Student: The surface this antibody Fv covers is mostly a stretch of strands on a SipL SPOCS domain-containing protein from Clostridium. Residues are numbered sequentially along each chain, not by an antibody scheme.

The target is: MKDYNIAVNGLTASEKVSRNLRNIPHSKIEQSNILRLSYMPYEVSKILSVNIGISIKTFKKTKLDKGCKVNIIGFRNIDINYLASDSDKEVHELKYKIPFSTELSYNYNDIKVKNVYVPVDKLQLKILDPKQLILETRVYVAPVVL

The starting binder is: VH: QVQLQESGPGLVKPSETLSLTCTVSGFSVSNHGWHWVRQAPGKGLEWLGVIFNGEYIYYNTPFTSRLTISVDTSKNQFSLKLSSVTAADTAVYYCARTGFLKLDHWGQGTLVTVSS VL: EIVLTQSPDFQSVTPKEKVTITCRASQSVGNYLHWYQQKPDQSPKLLIKHATTLESGIPSRFSGSGSGTDFTLTINSLEAEDAATYYCQQTYSQPWTFGQGTKLEIK

This is the structural model for those sequences.
């Protein structure tokens, strides 16, 4: 019996990320977060699924003496379905909106950022204890420039 | 590049407290998990405990009464204190980082000898 | 606590030969099983992550297999530089634990 059968949605395959980012400036963000249920009425017995989505708050270019930098702020939107006990059939939901930020530097000042490509190629969610989860993600951030 | 470096006294007297510091560069100690692992001379690796995100701490069962792991975010360091040491605590002590539930970066290790 | 038992404890092997080291867990750890190499007087180095995935920069002669309770590290065509002690580790359940180690020497 496999013990890691959590359904994970919202990932981009690592091979596709590598192809899409070939020769494109990007940041890699590996980040962990502790997700707490200490004040919730339920404990976590089993995680069924996790969904991750990305929303961008801002991306802003700042001129430098040589070139520019682009600052990007966004969120990892996490939806988790779980069971509170082994005998309970009721599925509960947790929602988290977790920030990320990064900065890229460019040698040229005349770039124009159209949007930002933010694939997630890795996510790991684990129960630390019945009221605490550890989330780990690998996120790439690539400004789409003209 | 993430780098870890252990520091502290190489000699500790029995019954005293062993105190070590791991200095981290290239990554914030406030993120991911930070571990202490030790290896007695000629023996295998022994996991001591972890601190995740400067918040969640877990100590291996034999050490729950003697071990303290803490973080200093201003210096980007995490530390080990092991009280009431005996000769059995003589070992090389390693600090290490967790990435995606495996120890992907290790310090070089520091030998601590417990002797009168 | 999950106990990891490696076999053998020690093995002396001729260069170019295939080496197999096993790790058995006292209960299922899924794929949360990792392999480390420790050369004399050095810190451990991650070789195989999540039972089967080769860590970046590790030679392809190393491979891992298994899931659940039975895991294998394989070295195809052993090289002299592979003389080391090899450890498995589980990260399924705290406390995290290591196997006792397998010392590999070259004849």
């Amino acid at each position: 019996m496999k013990d890691y059968n959590i359904a994970v949605n919202g990932l981009t395959a690592s091979e596709k990320v590598s192809r899409n980012l070939r020769n494109i400036p990007h940041s890699k963000i590996e980040q962990s977060n502790i997700l707490r249920l200490s004040y919730m009425p339920y404990e976590v017995s089993k995680i069924l699924s996790v969904n991750i989505g990305i929303s961008i708050k801002t991306f802003k270019k700042t001129k430098l003496d040589k070139g520019c930098k682009v600052n990007i702020i966004g969120f990892r939107n996490i939806d988790i379905n779980y069971l509170a006990s082994d005998s309970d059939k009721e599925v509960h939901e947790l929602k988290y909106k977790i920030p990320f930020s990064t900065e890229l530097s460019y040698n040229y000042n005349d770039i124009k950022v159209k949007n930002v490509y933010v694939p997630v190629d890795k996510l790991q969610l684990k129960i630390l204890d019945p009221k605490q989860l550890i989330l780990e993600t690998r996120v790439y951030v690539a400004p789409v420039v003209l | 590049q993430v780098q870890l470096q252990e520091s502290g006294p190489g000699l500790v007297k029995p019954s005293e407290t062993l105190s070590l510091t791991c200095t981290v560069s290239g990554f914030s100690v406030s993120n991911h998990g930070w571990h202490w692992v030790r290896q007695a001379p000629g023996k295998g690796l022994e996991w001591l405990g972890v601190i995740f995100n400067g918040e969640y701490i877990y100590y291996n069962t034999p050490f729950t009464s003697r071990l303290t792991i803490s973080v200093d975010t201003s210096k980007n360091q995490f530390s080990l204190k092991l009280s009431s040491v005996t000769a059995a605590d003589t070992a090389v002590y390693y600090c290490a980082r967790t990435g995606f539930l495996k120890l992907d970066h290790w310090g070089q290790g520091t030998l601590v000898t417990v002797s009168s | 606590e999950i106990v990891l038992t490696q076999s053998p404890d020690f093995q002396s092997v001729t260069p170019k030969e295939k080496v197999t080291i096993t790790c058995r867990a006292s209960q299922s750890v899924g794929n949360y099983l990792h392999w480390y190499q420790q050369k004399p007087d050095q810190s451990p180095k991650l070789l195989i992550k999540h039972a089967t995935t080769l860590e970046s920069g590790i030679p392809s002669r190393f491979s891992g297999s298994g899931s659940g309770t039975d895991f294998t590290l394989t070295i195809n065509s052993l090289e002299a530089e592979d003389a080391a002690t090899y450890y498995c580790q589980q990260t399924y359940s705290q406390p995290w634990t290591f196997g006792q180690g397998t010392k590999l020497e070259i004849k």

Tutor: Every structure and outcome here is computed rather than measured, with each effect judged by comparing predicted interfaces.

Student: How does binding shift, if at all, with VH F100A?

Tutor: It is predicted to shift sharply downward. In CDR-H3, F100 lies against target E30, K122, E136, T137 and R138, and its backbone hydrogen-bonds to E136. With alanine, the binder cannot be placed reliably. Long charged side chains offer carbon-rich stems for a ring to rest on, and a methyl group probably covers too little of them.

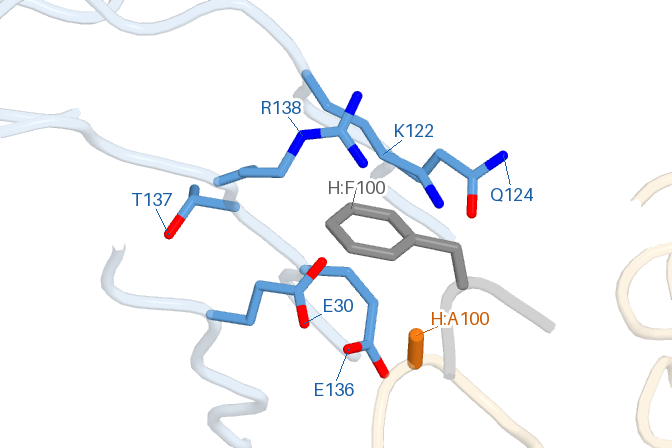
VH F100A is shown among target E30, K122, E136 and R138, with the old side chain gray, the new one orange and target residues blue. These views use one predicted model apiece and draw its polar contacts as dashes; the text counts only contacts that most of the models share.

Student: Where does VH F100L stand relative to the running best?

Tutor: Far behind in predicted binding, so the starting design stays. Again, no trustworthy binding arrangement emerges. Leucine is hydrophobic and larger than alanine, which suggests that this spot needs the breadth or flatness of the ring as well as its oiliness.

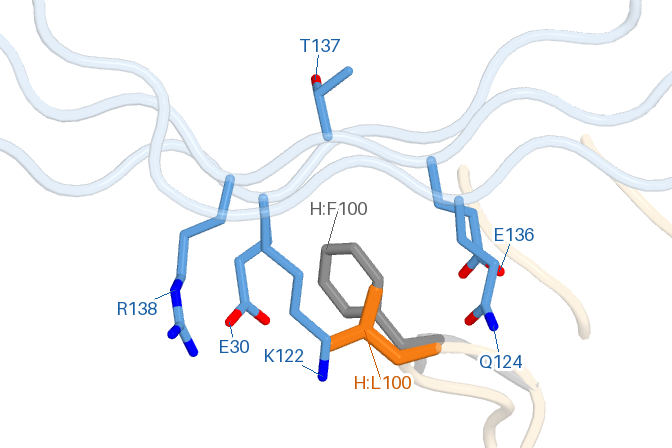
VH F100L is laid onto the earlier design's pose beside target K122, E136, T137 and R138.

Student: Rate VH N31R as a modification to binding.

Tutor: Very harmful, the prediction says. In CDR-H1, N31 touches target Q31 and S32, hydrogen-bonding to both the backbone and side chain of S32. Arginine leaves the binder's placement uncertain. A short amide plausibly suits this close approach to a strand better than a long, charged side chain.

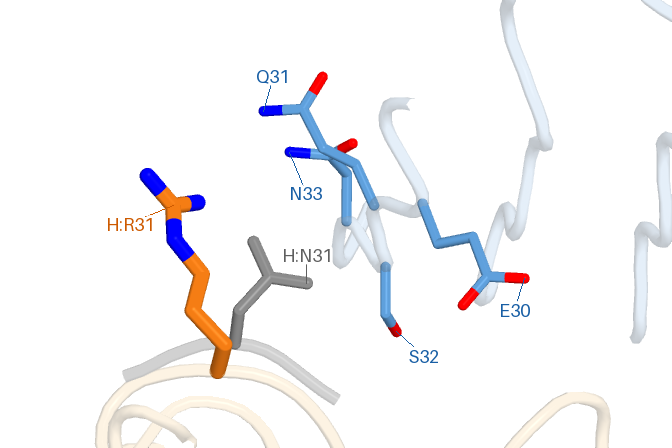
VH N31R appears beside target E30, Q31, S32 and N33.

Student: Is VH G99L something I'd regret ordering, binding-wise?

Tutor: No, it improves predicted binding and becomes the running best. Glycine at this CDR-H3 position only grazes target E136, whereas leucine rests against target E30. VH H32 also gains a hydrogen bond to that glutamate's backbone, though it stops pressing on target Q31 and S32, and VH N31 loses its packing against S32. Leucine may be filling unused space while the neighboring loop resettles.

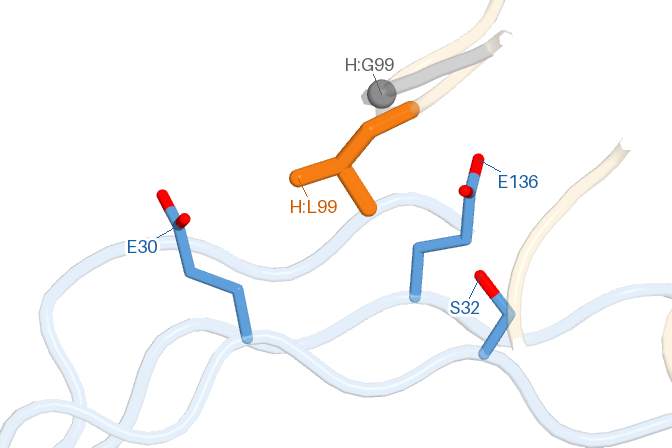
VH G99L is shown with target E30, S32 and E136.

Student: True or false: VH Y56P would cost the binder some binding.

Tutor: True, a great deal is predicted to be lost. In CDR-H2, Y56 covers target I34, L128 and Q132, while proline makes no consistent contact. VH F52 and Y58 pick up contacts with I34 and L128 respectively, but VH N31 loses its hold on target Q31 and S32. Proline removes a ring from a largely hydrophobic patch and restricts the backbone, and either could contribute.

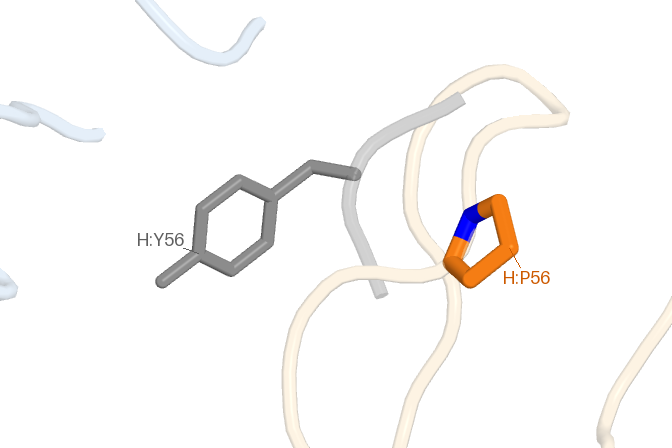
VH Y56P is shown with the old binder laid onto the new pose and no target residue near enough to draw.

Student: Which way, if any, does VH N31Y move binding?

Tutor: Downward, in the prediction. Asparagine sits against target Q31 and hydrogen-bonds to the S32 backbone, but tyrosine merely brushes Q31. Contacts also shuffle around CDR-H2, where VH Y56 trades target L128 for R36 and VH Y58 gains a hydrogen bond to target D129. As with arginine, a bulky replacement seems unable to reproduce the amide's fit.

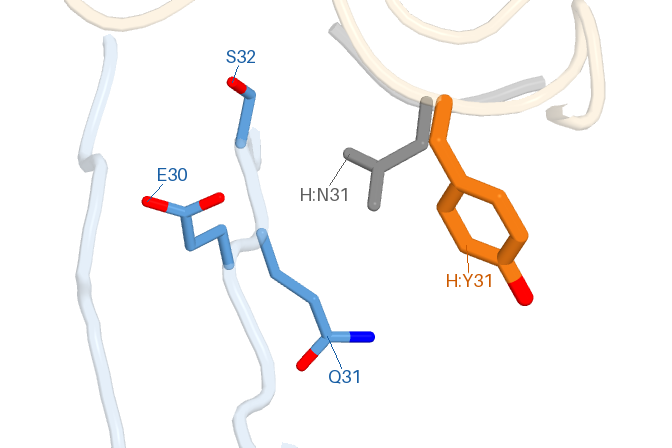
VH N31Y appears next to target E30, Q31 and S32.

Student: Where does VL Y92N stand against the running best?

Tutor: Ahead in predicted binding, so it is carried forward with VH G99L. This CDR-L3 position already hydrogen-bonds to target K126 through its backbone. Asparagine keeps that bond and adds one from its side chain. An amide oxygen is a natural partner for lysine, which may help in this design.

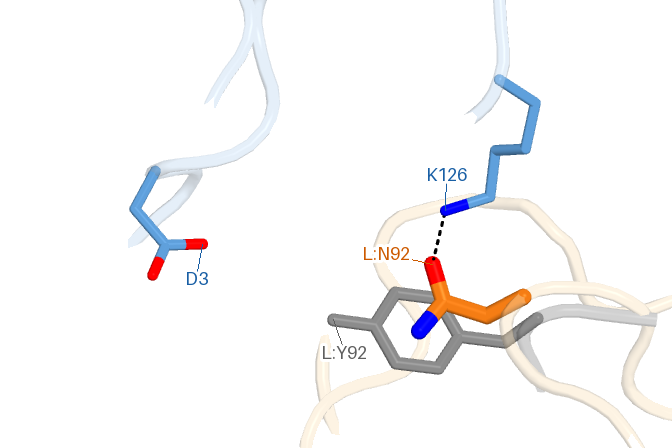
VL Y92N is shown with target D3 and K126.

Student: How would you rate VH F100S?

Tutor: Severely harmful to predicted binding. In the running best, the ring contacts target K122, Q124, E136, T137 and R138, with the backbone bond to E136 intact. Serine yields no dependable model of the complex. Polar surroundings might seem to invite a hydroxyl, but broad surface coverage appears to matter more.

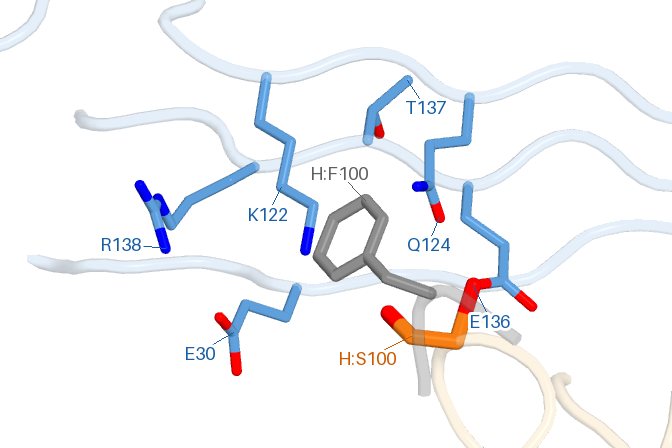
VH F100S is shown among target K122, Q124, E136, T137 and R138.

Student: Would I regret ordering VH F52Y, VL S28T and VL G30E together?

Tutor: No, modelled binding improves, and all three join the running best. In CDR-H2, VH Y52 keeps phenylalanine's contact with target I134 and also reaches I34. In CDR-L1, VL E30 settles against target Y4, which glycine only skims, while VL position 28 has no lasting contact before or after. VL Y32 gains a hydrogen bond to target Q124, and VH N53 loses its packing against target S32. The wider coverage could explain the gain, but this round cannot credit any single substitution.

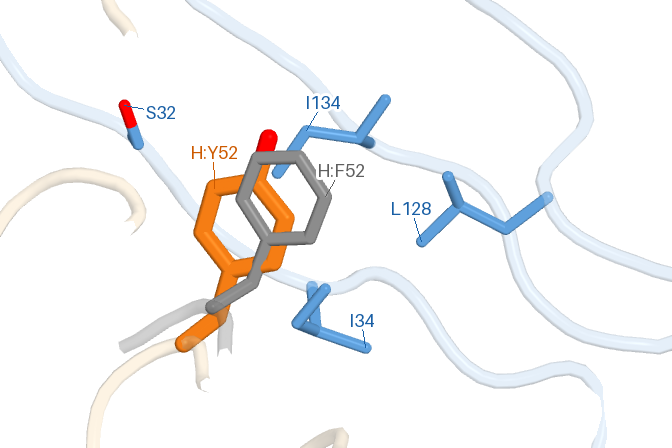
VH F52Y appears with target S32, I34, L128 and I134.

Student: True or false: combining VH E55D, VH L101M and VL E30G would cost some binding.

Tutor: False; predicted binding is about the same, and the running best stays. The shorter VH D55 gives up target I34 and just grazes R36. VH M101 lies against target Q124 and K126 as leucine does. VL G30 loses target Y4 and only brushes D3. The lost contacts may count for little, although opposing effects could be cancelling.

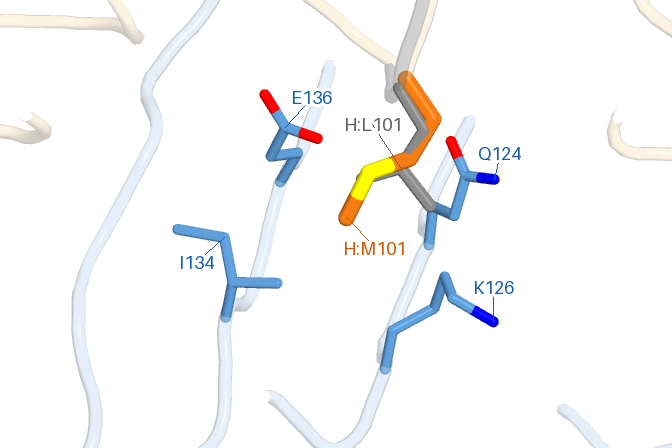
VH L101M is shown beside target Q124, K126, I134 and E136.

Student: How does binding shift, if at all, with VH Y52R?

Tutor: It doesn't shift appreciably in the prediction, so tyrosine stays. Arginine leans on target L128 in place of I34 and I134. Meanwhile, VH N53 picks up target I34 and a hydrogen bond to S32, and VH N31 gains packing on S32 but loses its bond to the target E30 backbone. Arginine's carbon stem and these neighbors may together compensate for the ring.

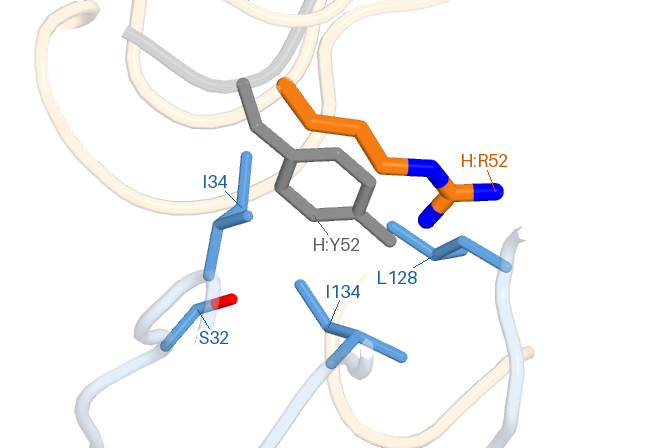
VH Y52R appears among target S32, I34, L128 and I134.

Student: Where does a variant with VH Y52F, VH F100L and VL T28S stand?

Tutor: Far behind the running best in computed binding. Its placement is too uncertain to say what becomes of the contacts made by VH Y52 and F100. Two substitutions simply restore starting residues, and F100L is the natural suspect given its earlier effect alone, though this round does not isolate it.

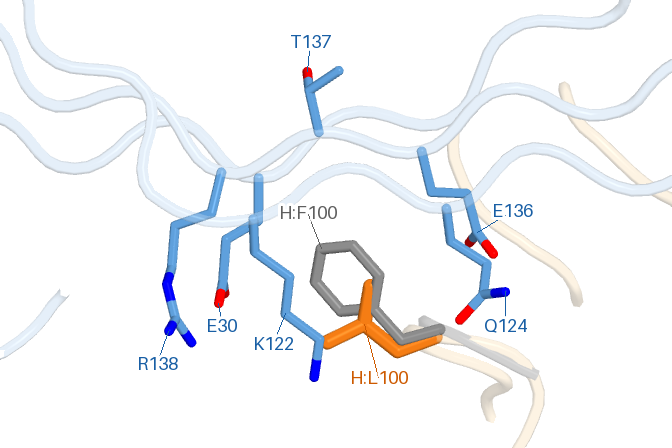
VH F100L is overlaid on the earlier design's pose near target K122, Q124, E136 and R138.

Student: Rate VH N31R on the current running best.

Tutor: Harmful, most likely, though the predicted loss is smaller than in the starting design. N31 here touches target Q31 and hydrogen-bonds to the backbones of target E30 and S32. Arginine manages only a backbone-to-backbone bond with S32. VH H32 also loses its bond to target E30, and VH E55 leaves target I34. The longer side chain seems to offer nothing in return.

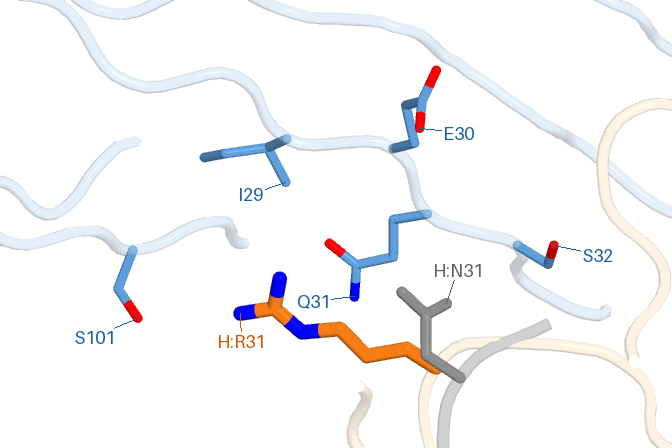
VH N31R is shown with target I29, E30, Q31 and S32.

Student: Is VL N92Y something I'd regret ordering?

Tutor: Not really; predicted binding is essentially unchanged, and asparagine stays. Tyrosine keeps the backbone hydrogen bond to target K126 and drops the side-chain one. The contacts don't explain why this reversal is neutral when the earlier Y92N helps, so that bond's value may depend on the rest of the design.

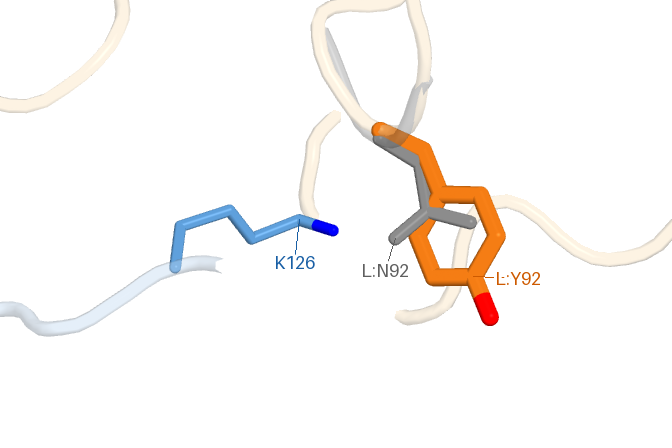
VL N92Y appears beside target K126.

Student: Which design comes out best overall?

Tutor: The one carrying VH F52Y and G99L with VL S28T, G30E and Y92N. Its predicted binding is far better than the start's, and its interface is modelled with confidence.

Its sequence is: VH: QVQLQESGPGLVKPSETLSLTCTVSGFSVSNHGWHWVRQAPGKGLEWLGVIYNGEYIYYNTPFTSRLTISVDTSKNQFSLKLSSVTAADTAVYYCARTLFLKLDHWGQGTLVTVSS VL: EIVLTQSPDFQSVTPKEKVTITCRASQTVENYLHWYQQKPDQSPKLLIKHATTLESGIPSRFSGSGSGTDFTLTINSLEAEDAATYYCQQTNSQPWTFGQGTKLEIK

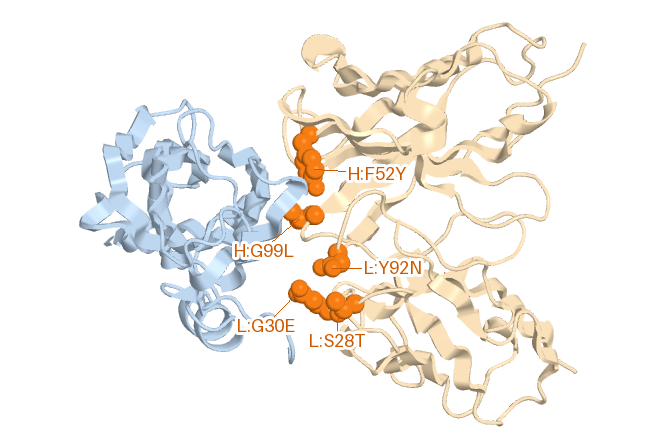
The whole final complex is shown with the target pale blue, the binder pale orange and the side chains that differ from the start as orange spheres.

Student: So what does this target want from a binder?

Tutor: The predictions most strongly favor phenylalanine at VH 100, spread across target K122, Q124 and E136 through R138. They also favor a compact amide at VH 31 to bond with the strand backbone, tyrosine at VH 56 over target I34, L128 and Q132, and leucine rather than glycine at VH 99, against target E30.

There is more latitude elsewhere. VH 52 accepts tyrosine or arginine by the hydrophobic patch, and VH 101 appears to take leucine or methionine, though that evidence comes from a combination. At VL 92, asparagine facing target K126 matches or beats tyrosine. The separate worth of VL T28 and E30 is unresolved. The predictions argue against small or aliphatic replacements at VH 100, bulky side chains at VH 31, and proline at VH 56.